# Mutations in a nanobody designed against a Crossiella Pvc16 protein

A helix-borne glutamate, flanked by small and nonpolar residues, marks the binding site on the target, a Pvc16 N-terminal domain-containing protein from Crossiella. All structures and binding effects described here came from computational prediction, not measurement.

Target sequence: MEYSSRPERSDEPAGGVIREVDTALCRLLGSRLPQGVEVRLEPPTPTWINEANPLPAVHVFLYELRAGRSHRPARDLELSYLVAARAGSVAGEHELLGEALDALTAQESGQPVAVRLAEHGVGGLWSALGMPARAAFVISVTATLPATPDAEGAAPGGTAVPLQSDPRGWRLPS

Starting nanobody (VHH) sequence: QVQLVETGGGLVQPGGSLRLSCTASGFTFSDHWVTWYRQAPGKQRELVAVISKSGSAINYTDSVRGRFTISRDNTKNMVYLQMNSLKPEDTAVYYCNVKSLESWGQGTQVTVSS

Folding the sequences together gives this model.
């Protein structure tokens, strides 16, 4: 079982703000969780319930983006992630969920993202995913969108940035 | 000082069993996930099994699943690896470790000889 632990130390933005938040959350979880626990960005699926060989995993699933406060020239983006855990028993599931909560809400200065436990619950997310209700929590992450390039009229956008055609970077551990 | 000690290794025939023990001194195991690793000559150290702080979440590498059992007794500050149906490819030095402390012991040699 393996999530990618290579740090994405970017001297240039890579993949944009949402991908940067994803990477930061996976790093926070990876710093607390051992190699034998997966971190996944995919939503939980109904096959999760019936899996014969359950691997311990934490899912951090982005399900909502909202506009945040505007500070000229910058704007904030609010990202809501469902955090859920799987571990072959209810006791293990709750233990792993607690580890994820501690990892994501540890208040250490210098972290690349501001993570807060959301004031609202999961709402209808389990039903929307086609799953029975399970213990989970929601985090809210505030990210700042880059200022639009402007100052002297039309900016042509001139330098092409290669688009990523496949954002997948996660692998099962060997 | 922080120290991990692995015991219980030895020479066994294929199909045999061994029980490895991991003892910590200088810290409390119940605050840590514990992982067994193994390293065969000329190979990189690989994960074998992991157990959560309470013992409620457990994982194994595919090659040992169903044959090995990791367990812990937090009242004795001990973690165990029961190894059944041993095969020659299980021959290695076995280590226990805790990620957050970067602690390694000497390891214990397991040799499965046909």
């Amino acid at each position: 079982m393996e999530y990618s632990s290579r740090p994405e130390r970017s001297d240039e933005p890579a993949g944009g703000v949402i991908r940067e938040v994803d990477t930061a959350l996976c790093r926070l979880l990876g710093s607390r969780l051992p190699q034998g626990v997966e971190v996944r960005l995919e939503p939980p699926t109904p096959t999760w319930i019936n899996e014969a060989n359950p691997l311990p995993a934490v899912h951090v699933f982005l399900y909502e983006l909202r506009a945040g406060r505007s500070h000229r020239p910058a704007r904030d983006l609010e990202l809501s992630y469902l955090v859920a855990a799987r571990a072959g028993s209810v006791a293990g599931e709750h233990e792993l969920l607690g580890e994820a909560l501690d990892a994501l809400t540890a208040q250490e200065s210098g972290q690349p993202v501001a993570v807060r436990l959301a004031e609202h619950g999961v709402g209808g997310l389990w039903s929307a995913l086609g799953m029975p209700a399970r213990a989970a929590f929601v985090i809210s992450v505030t990210a700042t969108l880059p200022a639009t390039p402007d100052a002297e009229g039309a900016a042509p956008g001139g330098t092409a940035v290669p688009l990523q055609s496949d954002p997948r970077g996660w692998r099962l551990p060997s | 000082q922080v120290q991990l000690v692995e015991t219980g290794g030895g020479l066994v025939q294929p199909g045999g069993s061994l029980r490895l023990s991991c003892t910590a001194s200088g810290f409390t195991f119940s605050d840590h996930w514990v992982t067994w690793y193994r390293q065969a000559p000329g190979k990189q150290r690989e994960l074998v099994a992991v157990i959560s702080k309470s013992g409620s979440a457990i994982n194994y590498t595919d090659s040992v699943r169903g044959r090995f059992t990791i367990s812990r007794d937090n009242t004795k500050n001990m973690v165990y690896l029961q190894m059944n149906s041993l095969k020659p490819e299980d021959t290695a030095v076995y280590y226990c470790n805790v990620k957050s402390l970067e602690s390694w012991g000497q390891g214990t040699q397991v040799t499965v000889s046909s």

Residues are numbered sequentially along each chain, not by an antibody scheme. In the starting model, that glutamate, target E95, formed hydrogen bonds with binder S52, K53 and S54 in CDR2. Binder W33 in CDR1 lay against a largely nonpolar patch, while binder N59 and K99 bonded to the target's backbone. Each variant was made from, and compared with, the best design so far, called the reference.

## S54->D + G55->E

In CDR2, S54 hydrogen-bonded to target E95, which G55 only grazed. The variant ranked far worse. The binder shifted and neither new residue kept a steady contact, plausibly because the two added carboxylates were repelled by E95.

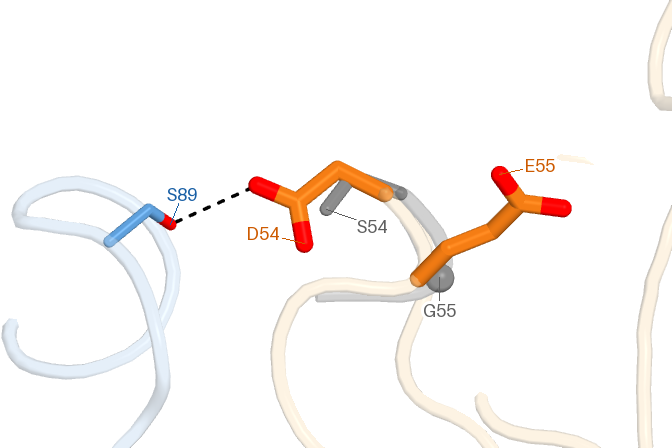
S54->D + G55->E near target S89, with the old binder laid onto the new pose (old side chains gray, new ones orange, target residues blue). Throughout, dashed lines are the polar contacts of just the one model drawn; only those that persist from model to model count as bonds in the text.

## T35->R + S56->F + I58->Y

Binder S56 rested on target A91, while T35 (CDR1) and I58 (CDR2) scarcely reached target P34 and P56, respectively. Predicted affinity fell sharply. No reliable binding arrangement emerged, so contacts could not explain the loss, although the added bulk may have been hard to accommodate.

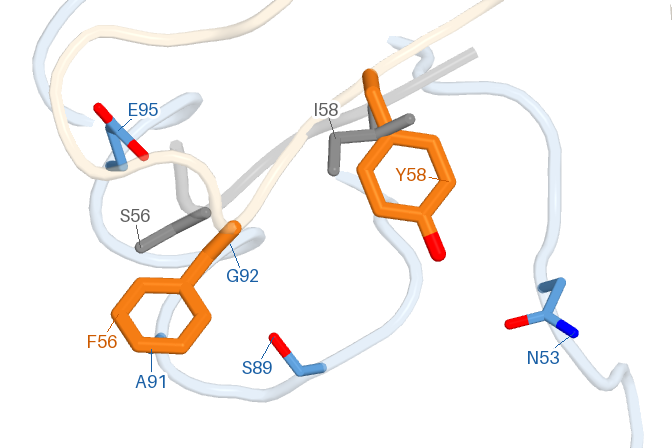
S56->F + I58->Y with target N53, S89, A91, G92 and E95.

## S52->G + N59->D

Binder S52 hydrogen-bonded to target E95, and N59, also in CDR2, bonded to the backbone of target G36 and lay against target P56. The calculation strongly disfavored the pair and could not place the binder with confidence. Both mutations removed side-chain hydrogen-bond donors, which may have loosened two anchors at once.

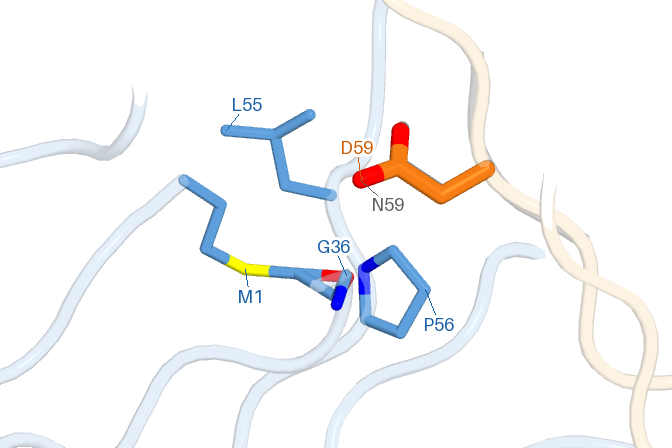
N59->D laid onto the earlier pose, near target G36, L55 and P56.

## S54->T + S56->N

These CDR2 serines contacted target E95 and A91, respectively. Predicted affinity rose, and the variant became the reference. T54 kept the hydrogen bonds and added packing against E95, while N56 stayed on A91. Threonine's extra methyl group may have improved the fit, although neither mutation was tested alone.

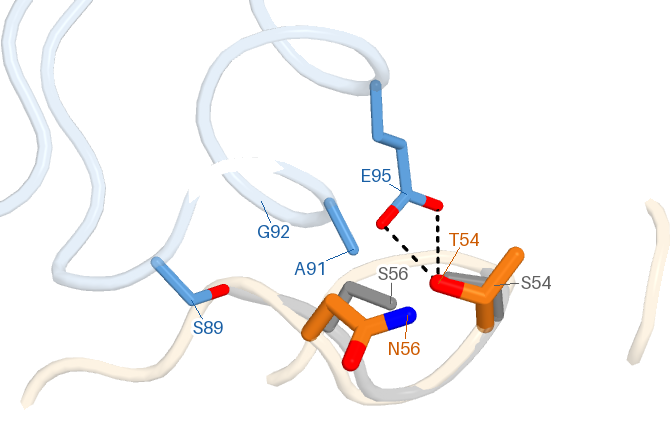
S54->T + S56->N with target S89, A91, G92 and E95.

## A57->I + E102->N

A57 in CDR2 only brushed target A87 and E95, and E102 in CDR3 had no persistent target contact. The variant ranked better, and both mutations were carried forward. I57 nestled against target P56, G92, E95 and L96, whereas N102 remained unengaged. Better filling of this mostly nonpolar space was a likely reason, but removal of a negative charge could also have contributed.

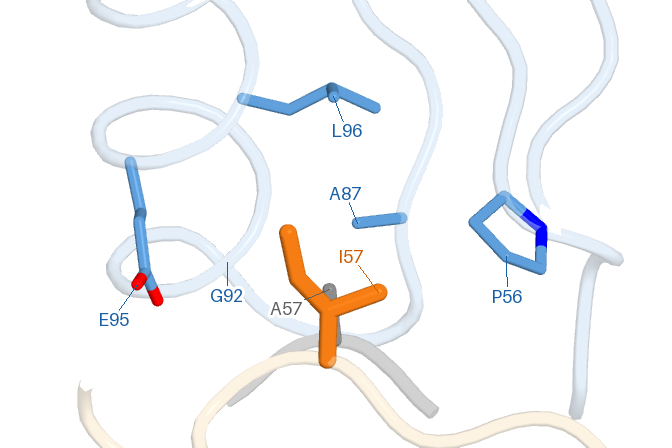
A57->I among target P56, A87, G92, E95 and L96.

## S52->N + K53->A + I57->F

Binder S52 and K53 bonded to target E95, K53 also formed a salt bridge with target E99, and I57 lay among target P56, G92, E95 and L96. The combination was computed to be highly unfavorable. The complex could not be modelled reliably, leaving crowding by asparagine or phenylalanine as only a possible cause.

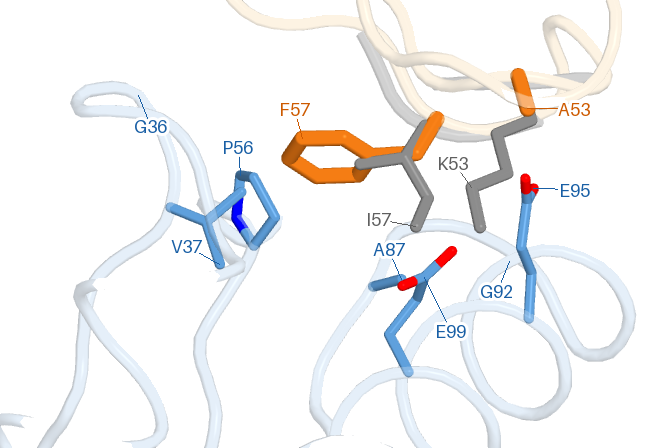
K53->A + I57->F laid onto the earlier pose, near target P56, G92, E95 and E99.

## F29->L + S30->G + I57->V

F29 and S30 in CDR1 made no lasting target contact, whereas I57 touched target P56, G92, E95 and L96. Predicted affinity increased, making this the new reference. V57 retained packing only on P56 and G92, and the two CDR1 positions stayed out of contact. The contacts did not explain the gain.

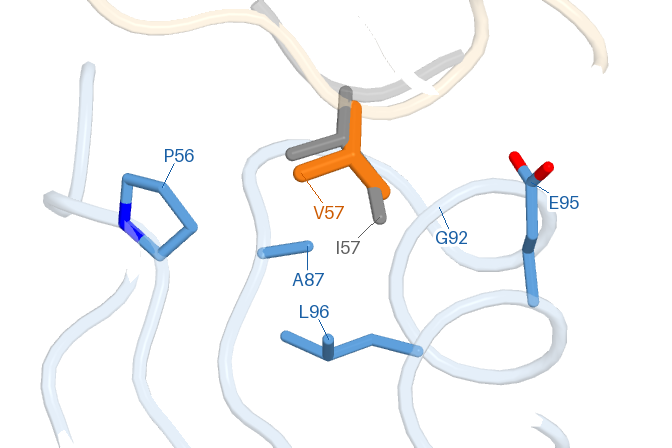
I57->V among target P56, A87, G92, E95 and L96.

## S52->G + N56->S + N59->Q

Binder S52 bonded to target E95, N56 rested on target A91, and N59 engaged target G36 and P56. A large decrease in predicted affinity followed. S56 still touched A91, but G52 lost the bond to E95, and Q59 lay on target L55 and P56 without bonding to the G36 backbone. Binder T54 also stopped packing against E95. The two missing hydrogen bonds were a likely cause, consistent with the earlier variant at positions 52 and 59.

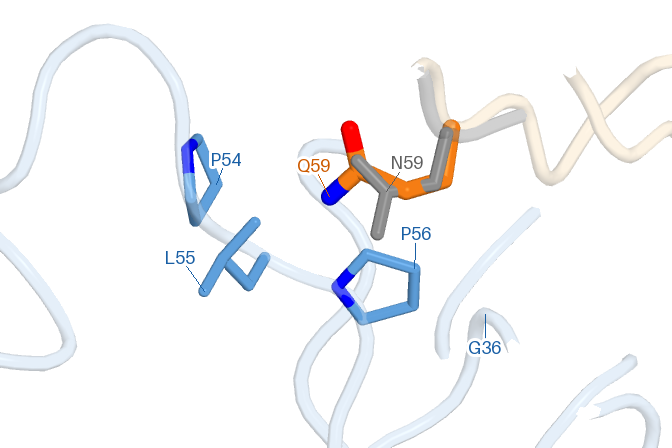
N59->Q with target G36, P54, L55 and P56.

## V57->L + N59->R

Both binder residues touched target P56; V57 also met target G92, and N59 bonded to the target G36 backbone. This variant ranked far below the reference. R59 preserved that bond and packed against target G36, L55 and P56, while L57 exchanged G92 for target A87 and L96. Leucine may have fitted less well than the β-branched valine or isoleucine, though its effect was not separated from arginine's.

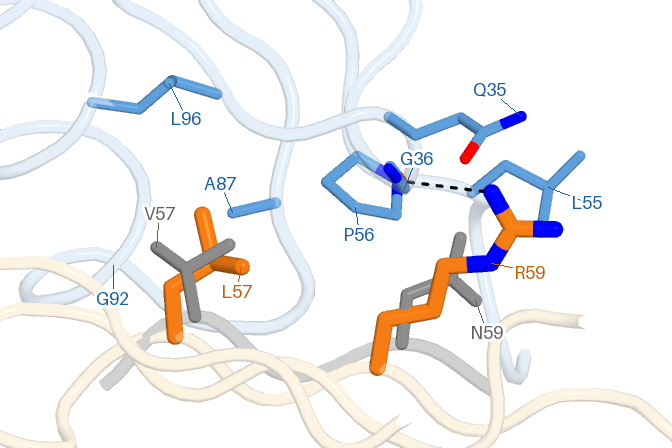
V57->L + N59->R with target G36, L55, P56, A87, G92 and L96.

## K53->P + I58->T

Binder K53 made a backbone hydrogen bond with target E95 and a salt bridge with target E99, while I58 skimmed target P56. Predicted affinity was essentially unchanged, and the reference was retained. P53 made only glancing contact with the glutamates, and T58 remained marginal. The salt bridge thus appeared dispensable, perhaps offset by a new backbone hydrogen bond between binder N56 and E95 and by binder W33 reaching target L33.

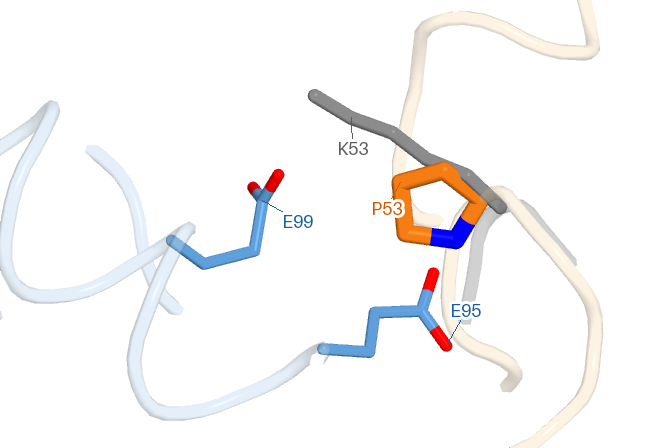
K53->P beside target E95 and E99.

## T54->G + N59->R + K99->L

Binder T54 engaged target E95, N59 engaged target G36 and P56, and K99 in CDR3 bonded to the backbone of target G30 and L33. The variant ranked about level with the reference and was not adopted. G54 kept only a backbone bond with E95, R59 kept the G36 bond, and L99 traded hydrogen bonds for packing on target R32 and L33. New bonds between binder N56 and E95 may have compensated. Arginine at position 59 was therefore tolerated in at least one setting.

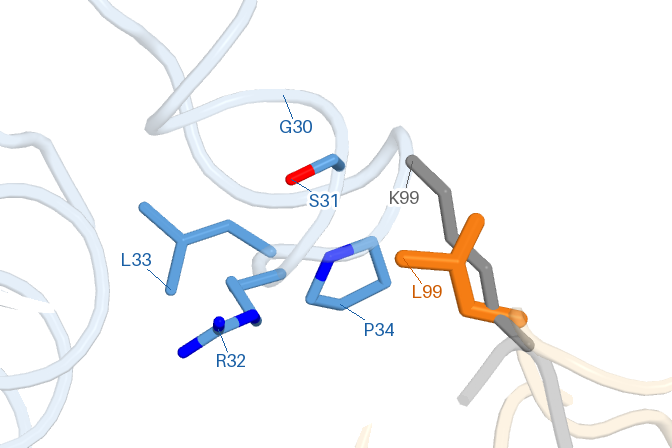
K99->L with target G30, S31, R32, L33 and P34.

## W33->V + V50->M + K53->R

Binder W33 covered target P34, V37, L96 and E99; V50 in CDR2 touched target P34 and G36; and K53 engaged target E95 and E99. Predicted affinity fell steeply. V33 and M50 each reached only P34, and R53 kept just the salt bridge. Binder T54 and K99 also lost backbone hydrogen bonds. Removing the broad indole ring probably left the nonpolar patch poorly covered, although the other mutations may have shared responsibility.

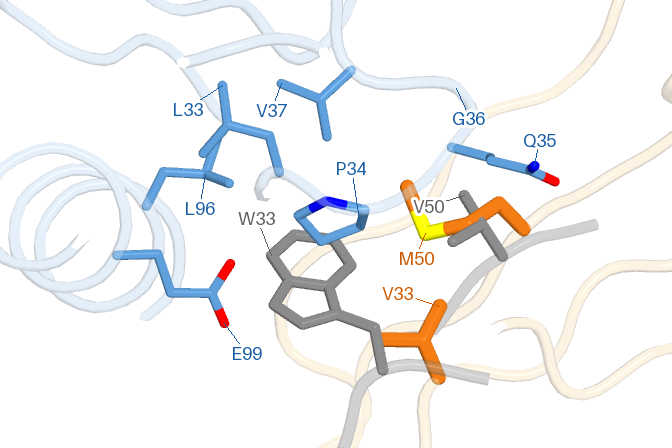
W33->V + V50->M with target P34, G36, V37, L96 and E99.

## T54->D + N56->S + I58->T

Binder T54 bonded to target E95, N56 lay on target A91, and I58 was barely within reach of target P56. The calculation disfavored this set. D54 kept a backbone bond and packing but placed its negative charge beside E95. Repulsion probably outweighed the new hydrogen bond from binder S56 to that glutamate, while T58 remained peripheral.

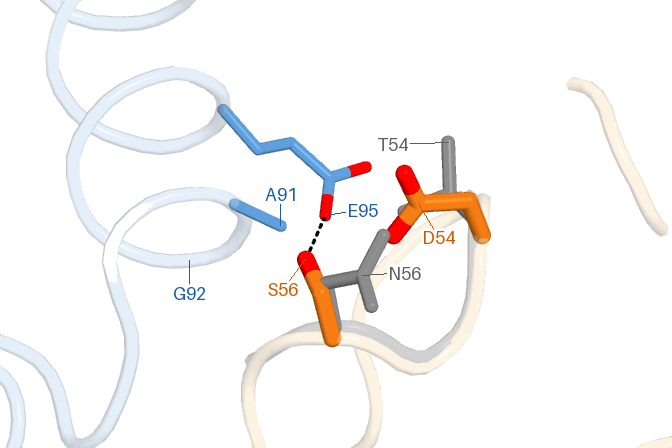
T54->D + N56->S with target A91, G92 and E95.

## T54->S + N56->E

In the reference, binder T54 both bonded to and packed against target E95, with N56 on target A91. The mutations were computed to be roughly neutral and were not kept. S54 retained the hydrogen bonds without the packing, while E56 stayed on A91 and gained a bond to target S89. These changes may have cancelled out.

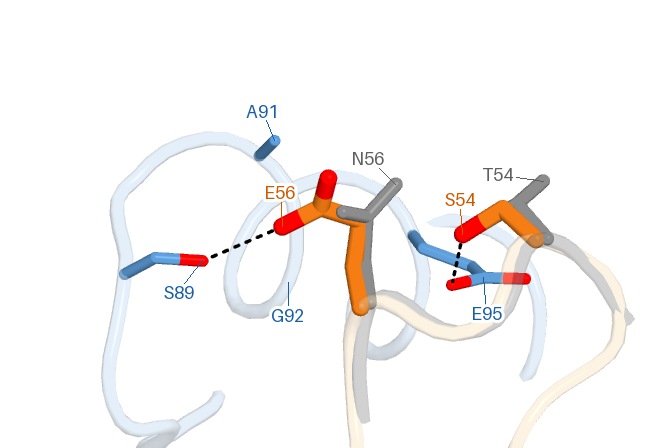
T54->S + N56->E with target S89, A91, G92 and E95.

## N56->R + V57->K

Binder N56 contacted target A91, and V57 sat against target P56 and G92. The variant ranked far worse, and its placement on the target was uncertain. Despite the nearby target glutamates, a long, charged lysine may have been ill suited to the mostly nonpolar space around position 57.

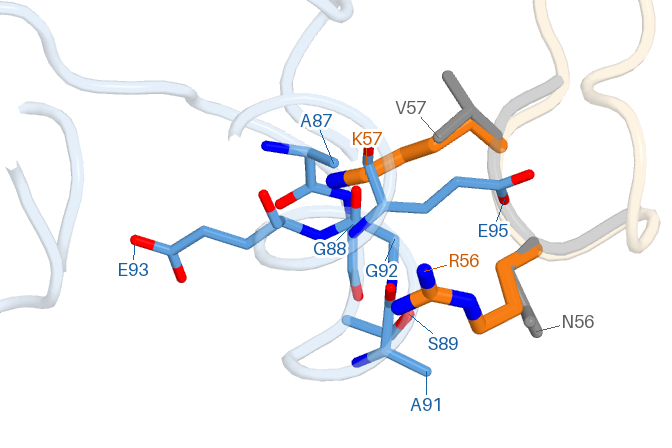
N56->R + V57->K laid onto the earlier pose, near target A87, S89, A91, G92, E93 and E95.

## The resulting design

The best design carried F29->L + S30->G + S54->T + S56->N + A57->V + E102->N, with position 57 reached by way of isoleucine. It ranked far better than the start, and its interface was predicted with confidence.

Final sequence: QVQLVETGGGLVQPGGSLRLSCTASGFTLGDHWVTWYRQAPGKQRELVAVISKTGNVINYTDSVRGRFTISRDNTKNMVYLQMNSLKPEDTAVYYCNVKSLNSWGQGTQVTVSS

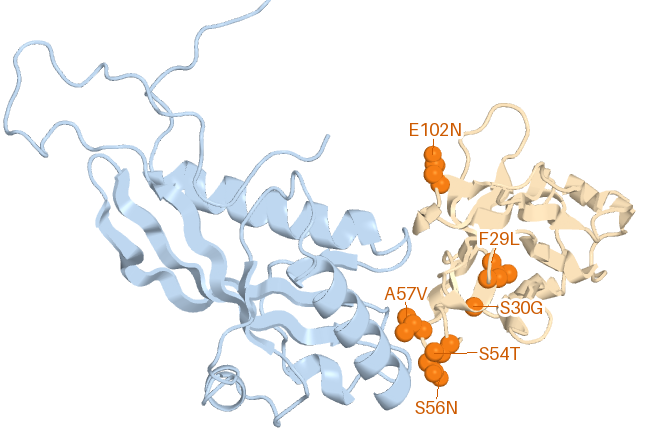
The whole final complex, with the target pale blue, the binder pale orange and side chains that differ from the start as orange spheres.

## What the predictions favor

The predictions favored small, neutral hydrogen-bond donors around target E95, namely serine at binder position 52 and threonine at 54. They also favored a compact, β-branched hydrophobic residue at 57 against target P56 and G92, tryptophan at 33 over target P34, V37 and L96, and a donor such as asparagine at 59 that reached the target G36 backbone. Binder V50 and framework residues Y37 and L47 completed the contact with the target's P34–G36 loop. Binder positions 53, 56 and 99 were more permissive, accepting proline, glutamate and leucine, respectively, in variants with little predicted change.

Disfavored combinations put aspartate at binder position 54, replaced S52, shrank W33, or placed leucine, phenylalanine or lysine at 57. Enlarging positions 35, 56 and 58 together was also disfavored. Because every variant carried several mutations, these preferences for individual positions remain inferences.